Side-chain swaps in a minibinder against a DUF4265 domain-containing protein

The target is a DUF4265 domain-containing protein from Mycobacteroides, with the sequence: MRIDDAFAVELEPDEDDPEAPTVITDVLSVDLLEGGFIQVVAPRPHKMDGHVLVDSTIYPARRVKRIDRRVYTLVVDSPGQHSQVRAGLNADGVRERITTLLTADGLDKRRIDKFVDHLLEGRWHDSFPDADFMAGKHAYRFMVYR

The starting design is a 70-residue minibinder: MKSFREELLEIFKNYSEDELDGYKDGLWSLSFKYKREYKKTGDEEIKKILKEINKNMEILYRFYIERAER

The predicted pose of the binder on its target:
Amino acid sequence: MRIDDAFAVELEPDEDDPEAPTVITDVLSVDLLEGGFIQVVAPRPHKMDGHVLVDSTIYPARRVKRIDRRVYTLVVDSPGQHSQVRAGLNADGVRERITTLLTADGLDKRRIDKFVDHLLEGRWHDSFPDADFMAGKHAYRFMVYR
Amino acid sequence: MKSFREELLEIFKNYSEDELDGYKDGLWSLSFKYKREYKKTGDEEIKKILKEINKNMEILYRFYIERAER
Repeated sequence: MRIDDAFAVELEPDEDDPEAPTVITDVLSVDLLEGGFIQVVAPRPHKMDGHVLVDSTIYPARRVKRIDRRVYTLVVDSPGQHSQVRAGLNADGVRERITTLLTADGLDKRRIDKFVDHLLEGRWHDSFPDADFMAGKHAYRFMVYR
Repeated sequence: MKSFREELLEIFKNYSEDELDGYKDGLWSLSFKYKREYKKTGDEEIKKILKEINKNMEILYRFYIERAER
């Protein structure tokens, strides 16, 4: 099972290496594996000549003290309507809210999922013209903030 | 030394809900206008105008977020 909105993992100290770091930051993904293990994907602590490398490390699940998850704020805006603000959403909450509106406008799920994936990536604000706009029956702007 | 963003947020504190909605809907109207002009002409300078419109929208959305977090 994957925990896609994880951004940090805190571990209990390693009994065999008590000086090892216990906090993994900038986590890209966490997977729950069979046999009581987790797999954590995160960038290496030291960049090499401007290249960002990632590591995949497996830990016993019982070492996991905490998994910190991303929390988003979603703004939904449309002409002629008040802007709606919802804080405290995880990625699934953002997806569900956008999917509800765009399904009602007749967009198919595959297209909606691609759109939400781009919003959660966090780079669409620099894109022009279509990154944050979706036009079906209604014109919407969806803004996702951390 | 206040940034443009901070100055605009201070202005929004004095707006009524109708004034905030009017500001937002004016930005939507300008956005539609310049998107049509870009499609028509391909003028890359219009992208700069659209970026400014988006920046102003984001400032307004930040104002709404901060108000809701109180």

All structures here are computer models, and every effect on binding is predicted from them rather than measured.

The first candidate applies Lys24Arg/Lys47Asn/Glu58Leu/Ala68Val to the starting design, the initial running best. On the binder's second helix, Lys24 forms a salt bridge with target Asp77 and hydrogen bonds to the backbone of Ser78 and Gln81. On its third helix, Lys47 has no steady partner, Glu58 rests on target Met143, and Ala68 grazes target Val85. Under these swaps, predicted binding is far worse. No reliable bound arrangement emerges, so a poor fit of the bulkier arginine is only one possibility.

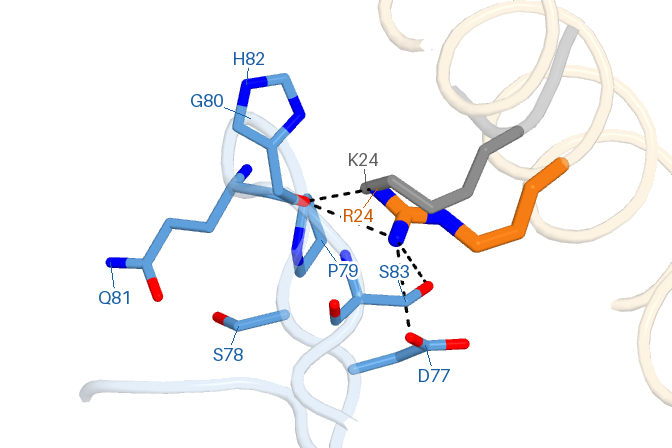
Binder swap Lys24Arg near target Asp77, Ser78 and Gln81, with the old side chain in gray, the new one in orange and target residues in blue. Each close-up shows one of several predicted models, with close polar atoms joined by dashes; the description keeps to bonds found in a majority of the models.

The next candidate is Lys35Arg/Lys47Arg/Glu58Ser/Tyr61Lys. Binder Lys35 hydrogen bonds to the backbone of target Pro129, while Tyr61 lies across the target's strand residues Val75, Asp77, Arg141 and Met143 and hydrogen bonds to Asp77. With these swaps applied, binding is expected to be greatly reduced. The binder cannot be placed with confidence, perhaps because a flexible, charged lysine replaces a broad ring beside the positive target Arg141.

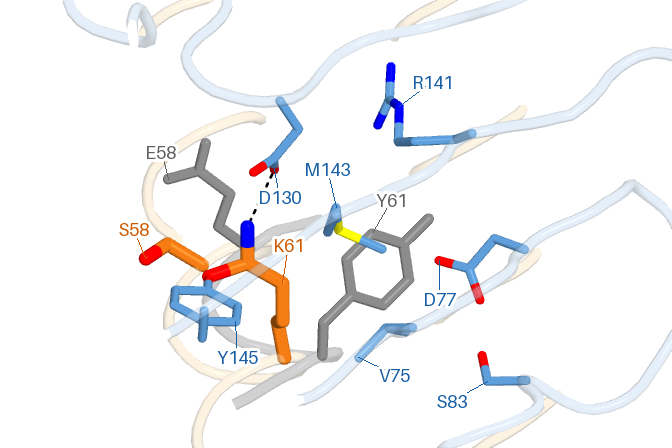
Tyr61Lys and Glu58Ser, with target Val75, Asp77, Arg141 and Met143.

In Asp25Gly/Ser31Lys/Glu58Trp, the outgoing Asp25 hydrogen bonds to the backbone of target Gly80, Ser31 has no lasting contact, and Glu58 meets target Met143. Due to these swaps, the modelled interaction is severely undermined. Its geometry is uncertain, though glycine may loosen the helix or tryptophan may crowd the interface.

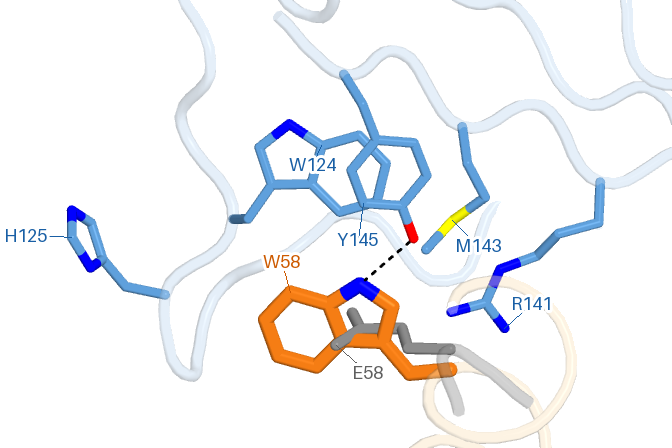
Glu58Trp, with target His125, Arg141, Met143 and Tyr145.

Phe32Trp/Lys35Asn/Leu50Phe/Tyr64Trp alters binder Phe32, which sits against target Pro79 and Ala139, and three residues that reach target Pro129, Phe128 and Ser83, respectively. This variant is predicted to lose much of its affinity. It has no convincing placement, possibly because three enlarged side chains cannot all be accommodated.

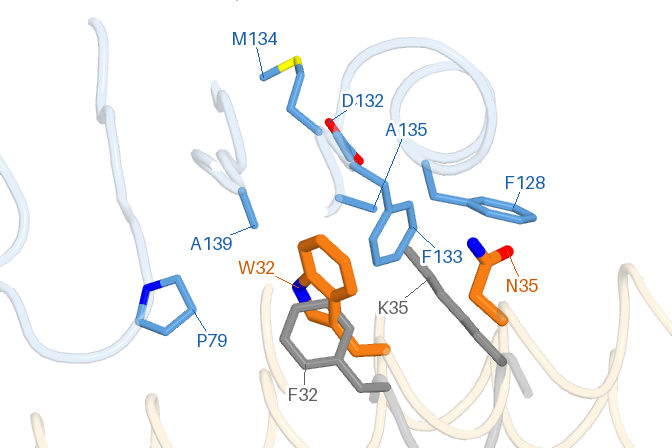
Phe32Trp and Lys35Asn, with target Pro79, Phe133 and Ala139.

Tyr15Met/Ser31Phe/Glu58Asn changes two binder residues without steady contacts, Tyr15 in a loop and Ser31 on the second helix, along with Glu58 beside target Met143. Under these swaps, predicted binding is better, and all three are carried forward in the new running best. Met15 makes no steady contact, Asn58 still meets target Met143, and Phe31 settles against target Asp130 and Phe133. Binder Phe32 also gains target Phe133, and binder Lys51 reaches target Pro129. An aromatic cluster around Phe133 plausibly buries more nonpolar surface, although no swap is tested alone.

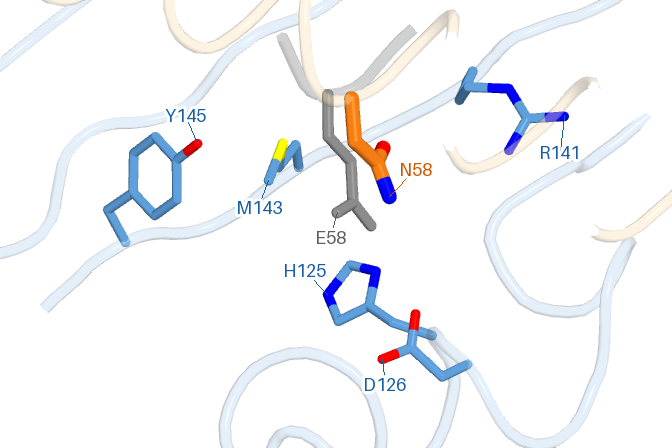
Glu58Asn, with target His125, Arg141 and Met143.

Asp25Gly/Phe31His/Phe32Leu replaces the aspartate bonded to target Gly80 and both rings adjoining target Phe133. With this set applied, computed binding is reduced. His31 retains target Phe133 but not Asp130, and neither Gly25 nor Leu32 holds a contact. Thinner packing and the missing Gly80 bond probably both contribute.

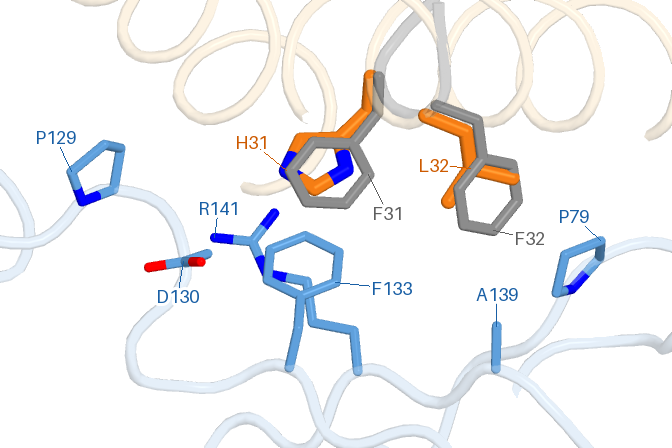
Phe31His and Phe32Leu, with target Pro79, Asp130 and Phe133.

Trp28Tyr/Lys51Arg/Arg62Tyr follows. Binder Trp28, on the second helix, hydrogen bonds to target Asp77 and nestles among Ser78, Pro79, Phe133, Ala139, Tyr140 and Arg141. Binder Lys51 and Arg62 touch target Pro129 and Tyr145, respectively. Due to these swaps, the predicted interaction is greatly weakened. Tyr28 keeps the hydrogen bond but reaches only target Asp77, Ser78 and Pro79, while Arg51 and Tyr62 disengage. The smaller ring seems unable to span the site.

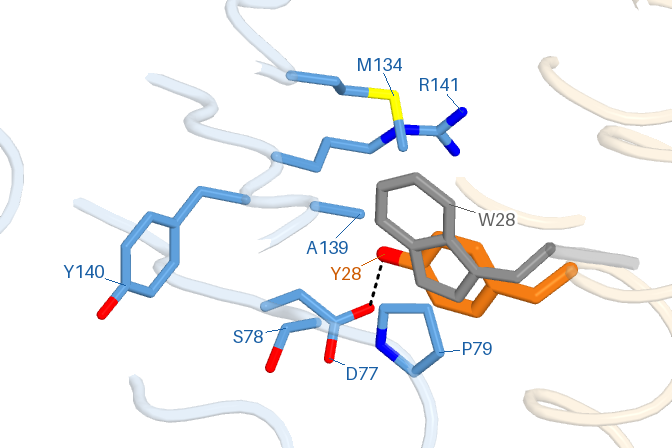
Trp28Tyr, with target Asp77, Pro79, Ala139 and Arg141.

In Asp21Gly/Asp25Glu/Met57Ala/Tyr61Trp, the two aspartates hydrogen bond to target His82 and Gly80, Met57 leans on target Arg141, and Tyr61 covers the strands. This variant roughly keeps its predicted affinity, and the running best stands. Gly21 loses its bond, Ala57 only brushes target Arg141, and Trp61 preserves the packing without the bond to target Asp77. Glu25 keeps target Gly80 and adds Pro79, and binder Asn54 bonds to the backbone of target Pro129. These gains may offset the losses.

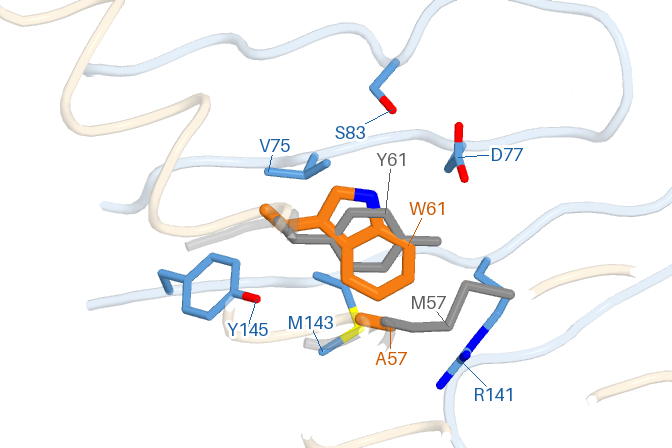
Tyr61Trp and Met57Ala, with target Val75, Asp77, Arg141 and Met143.

Asp25Asn/Phe32Ile/Lys51Arg/Arg62Gln replaces the ring between target Pro79, Phe133 and Ala139, together with the binder's partners for target Gly80, Pro129 and Tyr145. Under these swaps, modelled binding is far worse. Asn25 preserves the backbone bond, but Ile32 merely skims target Pro79 and Met134, Arg51 grazes target Ser127, and Gln62 has no steady partner. Lost packing at several places is the likely cause.

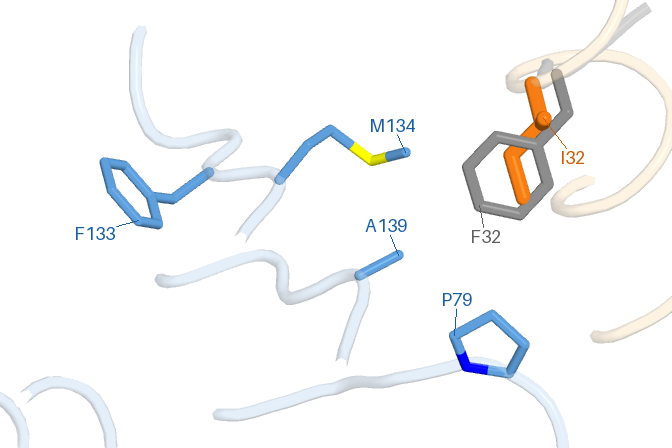
Phe32Ile, with target Pro79, Phe133, Met134 and Ala139.

Lys24Arg/Phe32Leu/Met57Ile/Tyr61Lys changes two binder partners of target Asp77, Lys24 and Tyr61, plus the phenylalanine on target Pro79 and the methionine on target Arg141. With these swaps applied, binding is expected to fall sharply. No dependable complex is obtained; disturbing the Asp77 contacts while removing two rings may be too much.

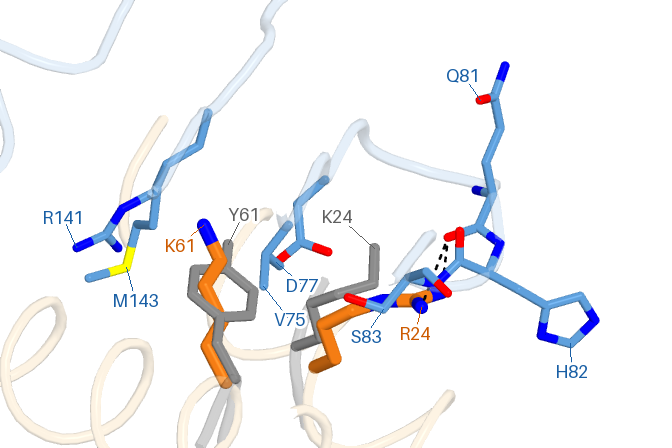
Tyr61Lys and Lys24Arg, with target Val75, Asp77, Gln81 and Arg141.

In Lys24Arg/Leu50Trp/Tyr64Trp/Ile65Thr, Lys24 pairs with target Asp77, Leu50 grazes target Pro129, Tyr64 rests on target Ser83, and Ile65 covers target Thr73, Val75 and Tyr145. Due to this set, the computed interaction is strongly undermined. Arg24 keeps the salt bridge but loses the bond to target Ser78, and Thr65 gives up target Val75. Trp64 stays on target Ser83, while Trp50 lies against target Pro129 and Asp130. With gains as well as losses, the contacts do not explain so large a drop.

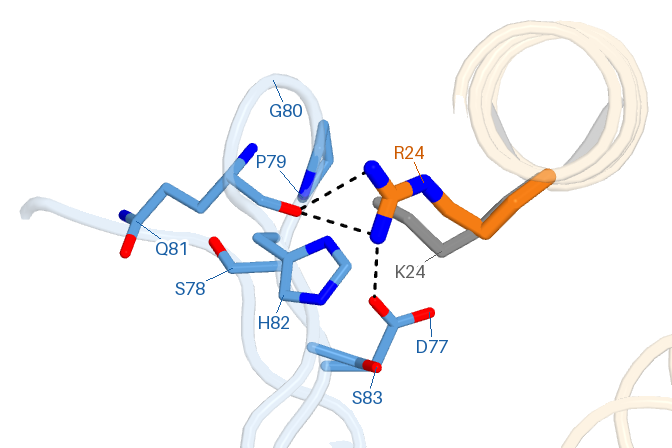
Lys24Arg, with target Asp77, Ser78 and Gln81.

Trp28Tyr/Asn54Tyr/Glu69Phe exchanges the tryptophan bonded to target Asp77, an asparagine bonded to target Arg141, and a glutamate with no steady contact. This variant suffers a large loss of predicted affinity. Its position on the target is unresolved, which would fit tyrosine being too small at binder position 28.

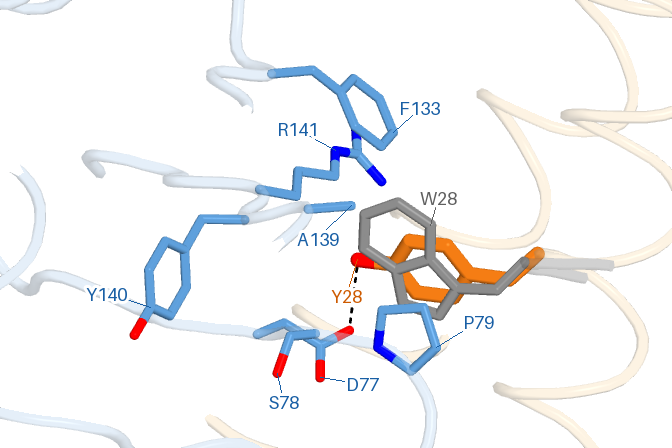
Trp28Tyr, with target Asp77, Pro79, Phe133 and Tyr140.

Lys35Arg/Tyr61Glu/Tyr64Phe alters Lys35, now against target Asp130 and Phe133, and the tyrosines on the target's strands and Ser83. Under these swaps, predicted binding is much worse. No trustworthy arrangement is found. Glu61 would remove aromatic packing and bring a negative charge near target Asp77, a plausible double penalty.

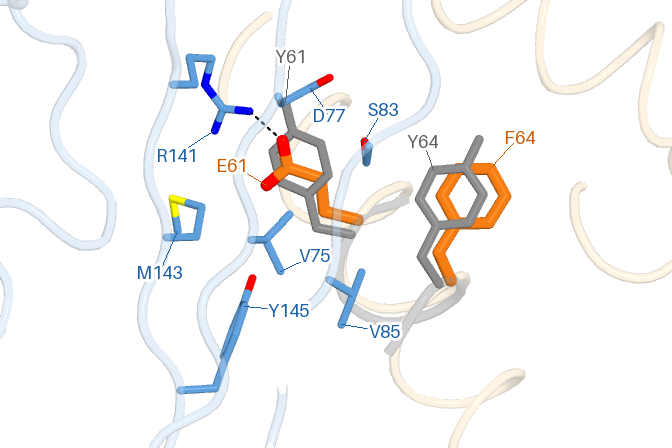
Tyr61Glu and Tyr64Phe, with target Val75, Asp77, Ser83 and Arg141.

Phe31Ile/Leu50Tyr/Tyr61Trp replaces the ring on target Asp130 and Phe133, the leucine near target Pro129, and the tyrosine over the strands. With these swaps applied, modelled binding is greatly reduced. Trp61 retains the packing and, here, the bond to target Asp77, and Tyr50 meets target Phe128, but Ile31 only brushes target Arg141. Since Trp61 appears earlier without a net loss, suspicion falls more on the other two swaps, particularly the removal of binder Phe31.

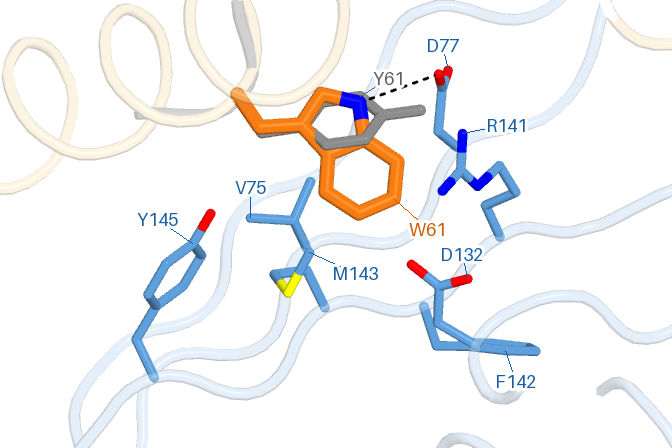
Tyr61Trp, with target Val75, Asp77, Arg141 and Met143.

In Asp21Asn/Lys24Leu/Phe32Tyr/Leu50Asp, the outgoing residues lie by target His82, Asp77, Pro79 and Pro129, respectively. Due to these swaps, the predicted interaction is badly weakened. The binder finds no well-defined position. Leucine can supply neither the lysine's salt bridge nor its hydrogen bonds, which may be part of the reason.

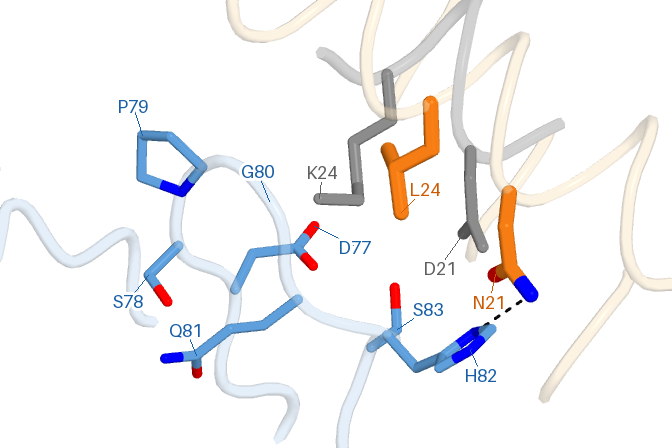
Lys24Leu and Asp21Asn, with target Asp77, Ser78, Gln81 and His82.

Phe31Trp/Phe32Leu/Leu50Ile/Asn54Tyr changes both rings beside target Phe133, the leucine near target Pro129, and the asparagine bonded to target Arg141. This variant is predicted to lose affinity. Trp31 adds target Arg141, Ile50 meets target Phe128 and Pro129, and Tyr54 hydrogen bonds to target Asp132. However, Leu32 again holds no contact and binder Lys35 leaves target Phe133, losses that the additions apparently cannot repay.

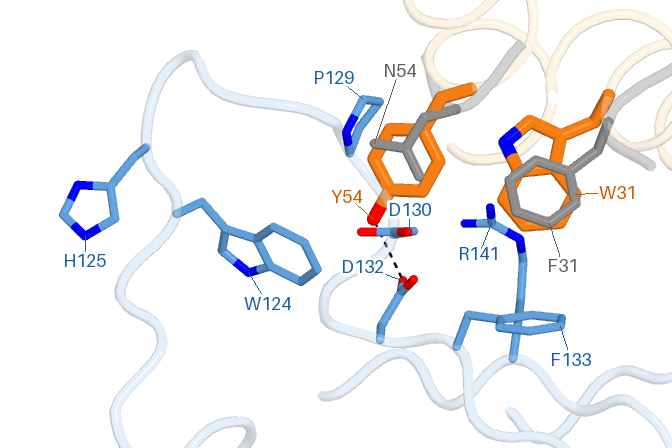
Asn54Tyr and Phe31Trp, with target Pro129, Asp132, Phe133 and Arg141.

In Trp28Phe/Lys35Tyr/Ile65Leu/Ala68Glu, Trp28 bonds to target Asp77, Lys35 adjoins target Asp130 and Phe133, Ile65 covers the strands around target Thr73, and Ala68 grazes target Val85. Under these swaps, computed binding is far worse. The complex is too uncertain to read, but phenylalanine lacks tryptophan's breadth and hydrogen bond donor, and both may matter.

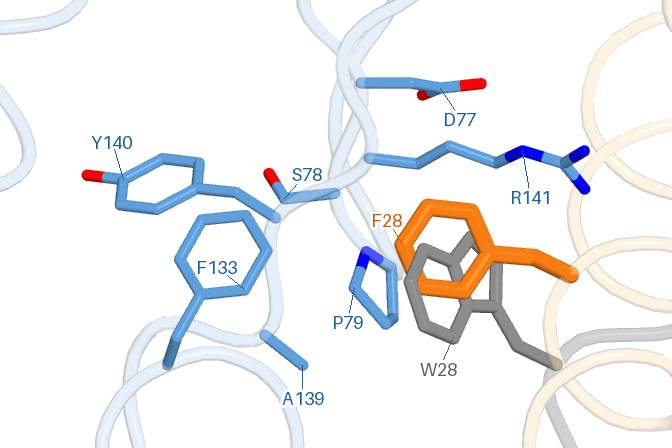
Trp28Phe, with target Asp77, Pro79, Phe133 and Arg141.

Asp21His/Trp28Gln/Lys35Tyr replaces the same tryptophan and lysine, along with the aspartate bonded to target His82. With this set applied, binding is expected to drop steeply. Again no credible placement emerges. Glutamine can donate a hydrogen bond but presumably cannot fill the space of an indole ring.

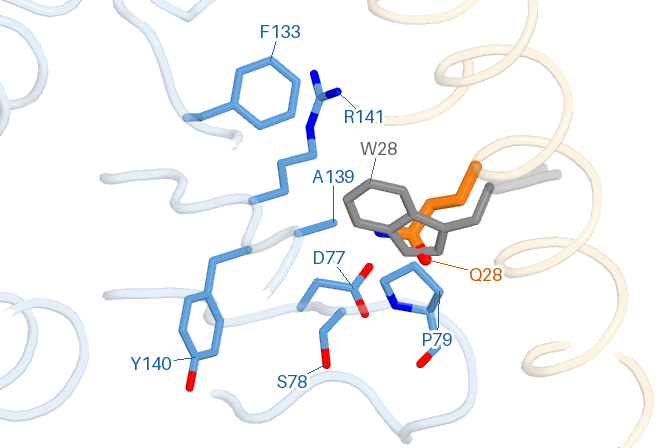
Trp28Gln, with target Asp77, Pro79, Ala139 and Tyr140.

In Phe4Tyr/Met57Phe/Arg62Lys/Ile65Val, Phe4 on the binder's first helix has no steady contact, Met57 leans on target Arg141, Arg62 meets target Tyr145, and Ile65 covers target Thr73, Val75 and Tyr145. Due to these swaps, the predicted interaction is reinforced, and the candidate becomes the running best. Tyr4 remains without a partner, Phe57 and Lys62 keep their predecessors' partners, and Val65 loses target Val75. A flat ring may suit the guanidinium group of target Arg141, but the contacts do not explain the gain or assign it to one swap.

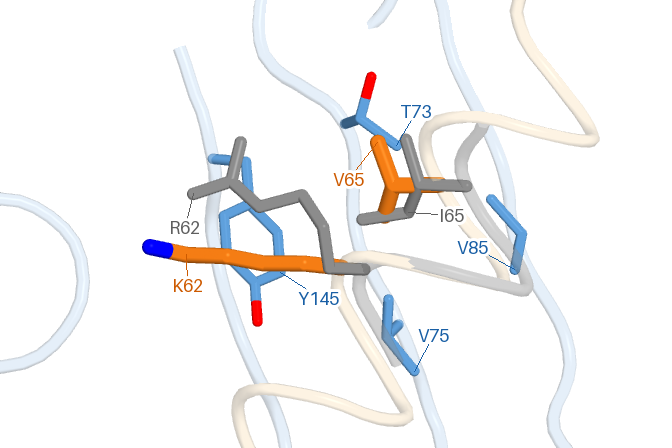
Ile65Val and Arg62Lys, with target Thr73, Val75, Val85 and Tyr145.

The best design overall thus carries Phe4Tyr/Tyr15Met/Ser31Phe/Met57Phe/Glu58Asn/Arg62Lys/Ile65Val. Its interface is modelled with confidence, and its predicted binding is far better than that of the starting design. Its sequence is: MKSYREELLEIFKNMSEDELDGYKDGLWSLFFKYKREYKKTGDEEIKKILKEINKNFNILYKFYVERAER

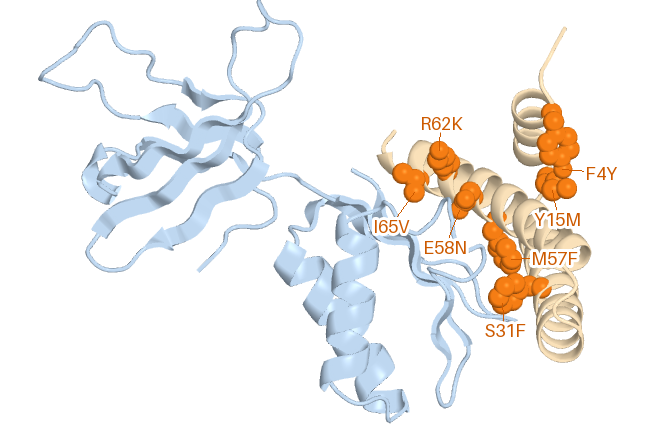
The whole final complex, with the target in pale blue, the binder in pale orange and side chains that differ from the start as orange spheres.

The predictions favor a binder whose second and third helices surround target Asp77 with a lysine at position 24, a tryptophan at 28 and a tyrosine at 61. The lysine supplies a salt bridge and bonds to the neighboring loop backbone, while each ring combines a hydrogen bond with broad packing. They also favor phenylalanines at binder positions 31 and 32, which together cover target Pro79, Asp130, Phe133 and Ala139. Along the target's strands, the preferred design places Phe57 on target Arg141, Lys62 on target Tyr145 and Val65 on target Thr73 and Tyr145, although these are supported only as a group.

The changes to avoid are smaller side chains at binder position 28, arginine or leucine at 24, charged residues at 61, and aliphatic residues in place of the rings at 31 and 32. Tryptophan at 61 and changes at 21 and 25 can be tolerated in one combination, whereas extra contacts from positions 50 and 54 do not rescue the candidates that make them. Because every candidate combines several swaps, these preferences are inferences from patterns in predicted binding.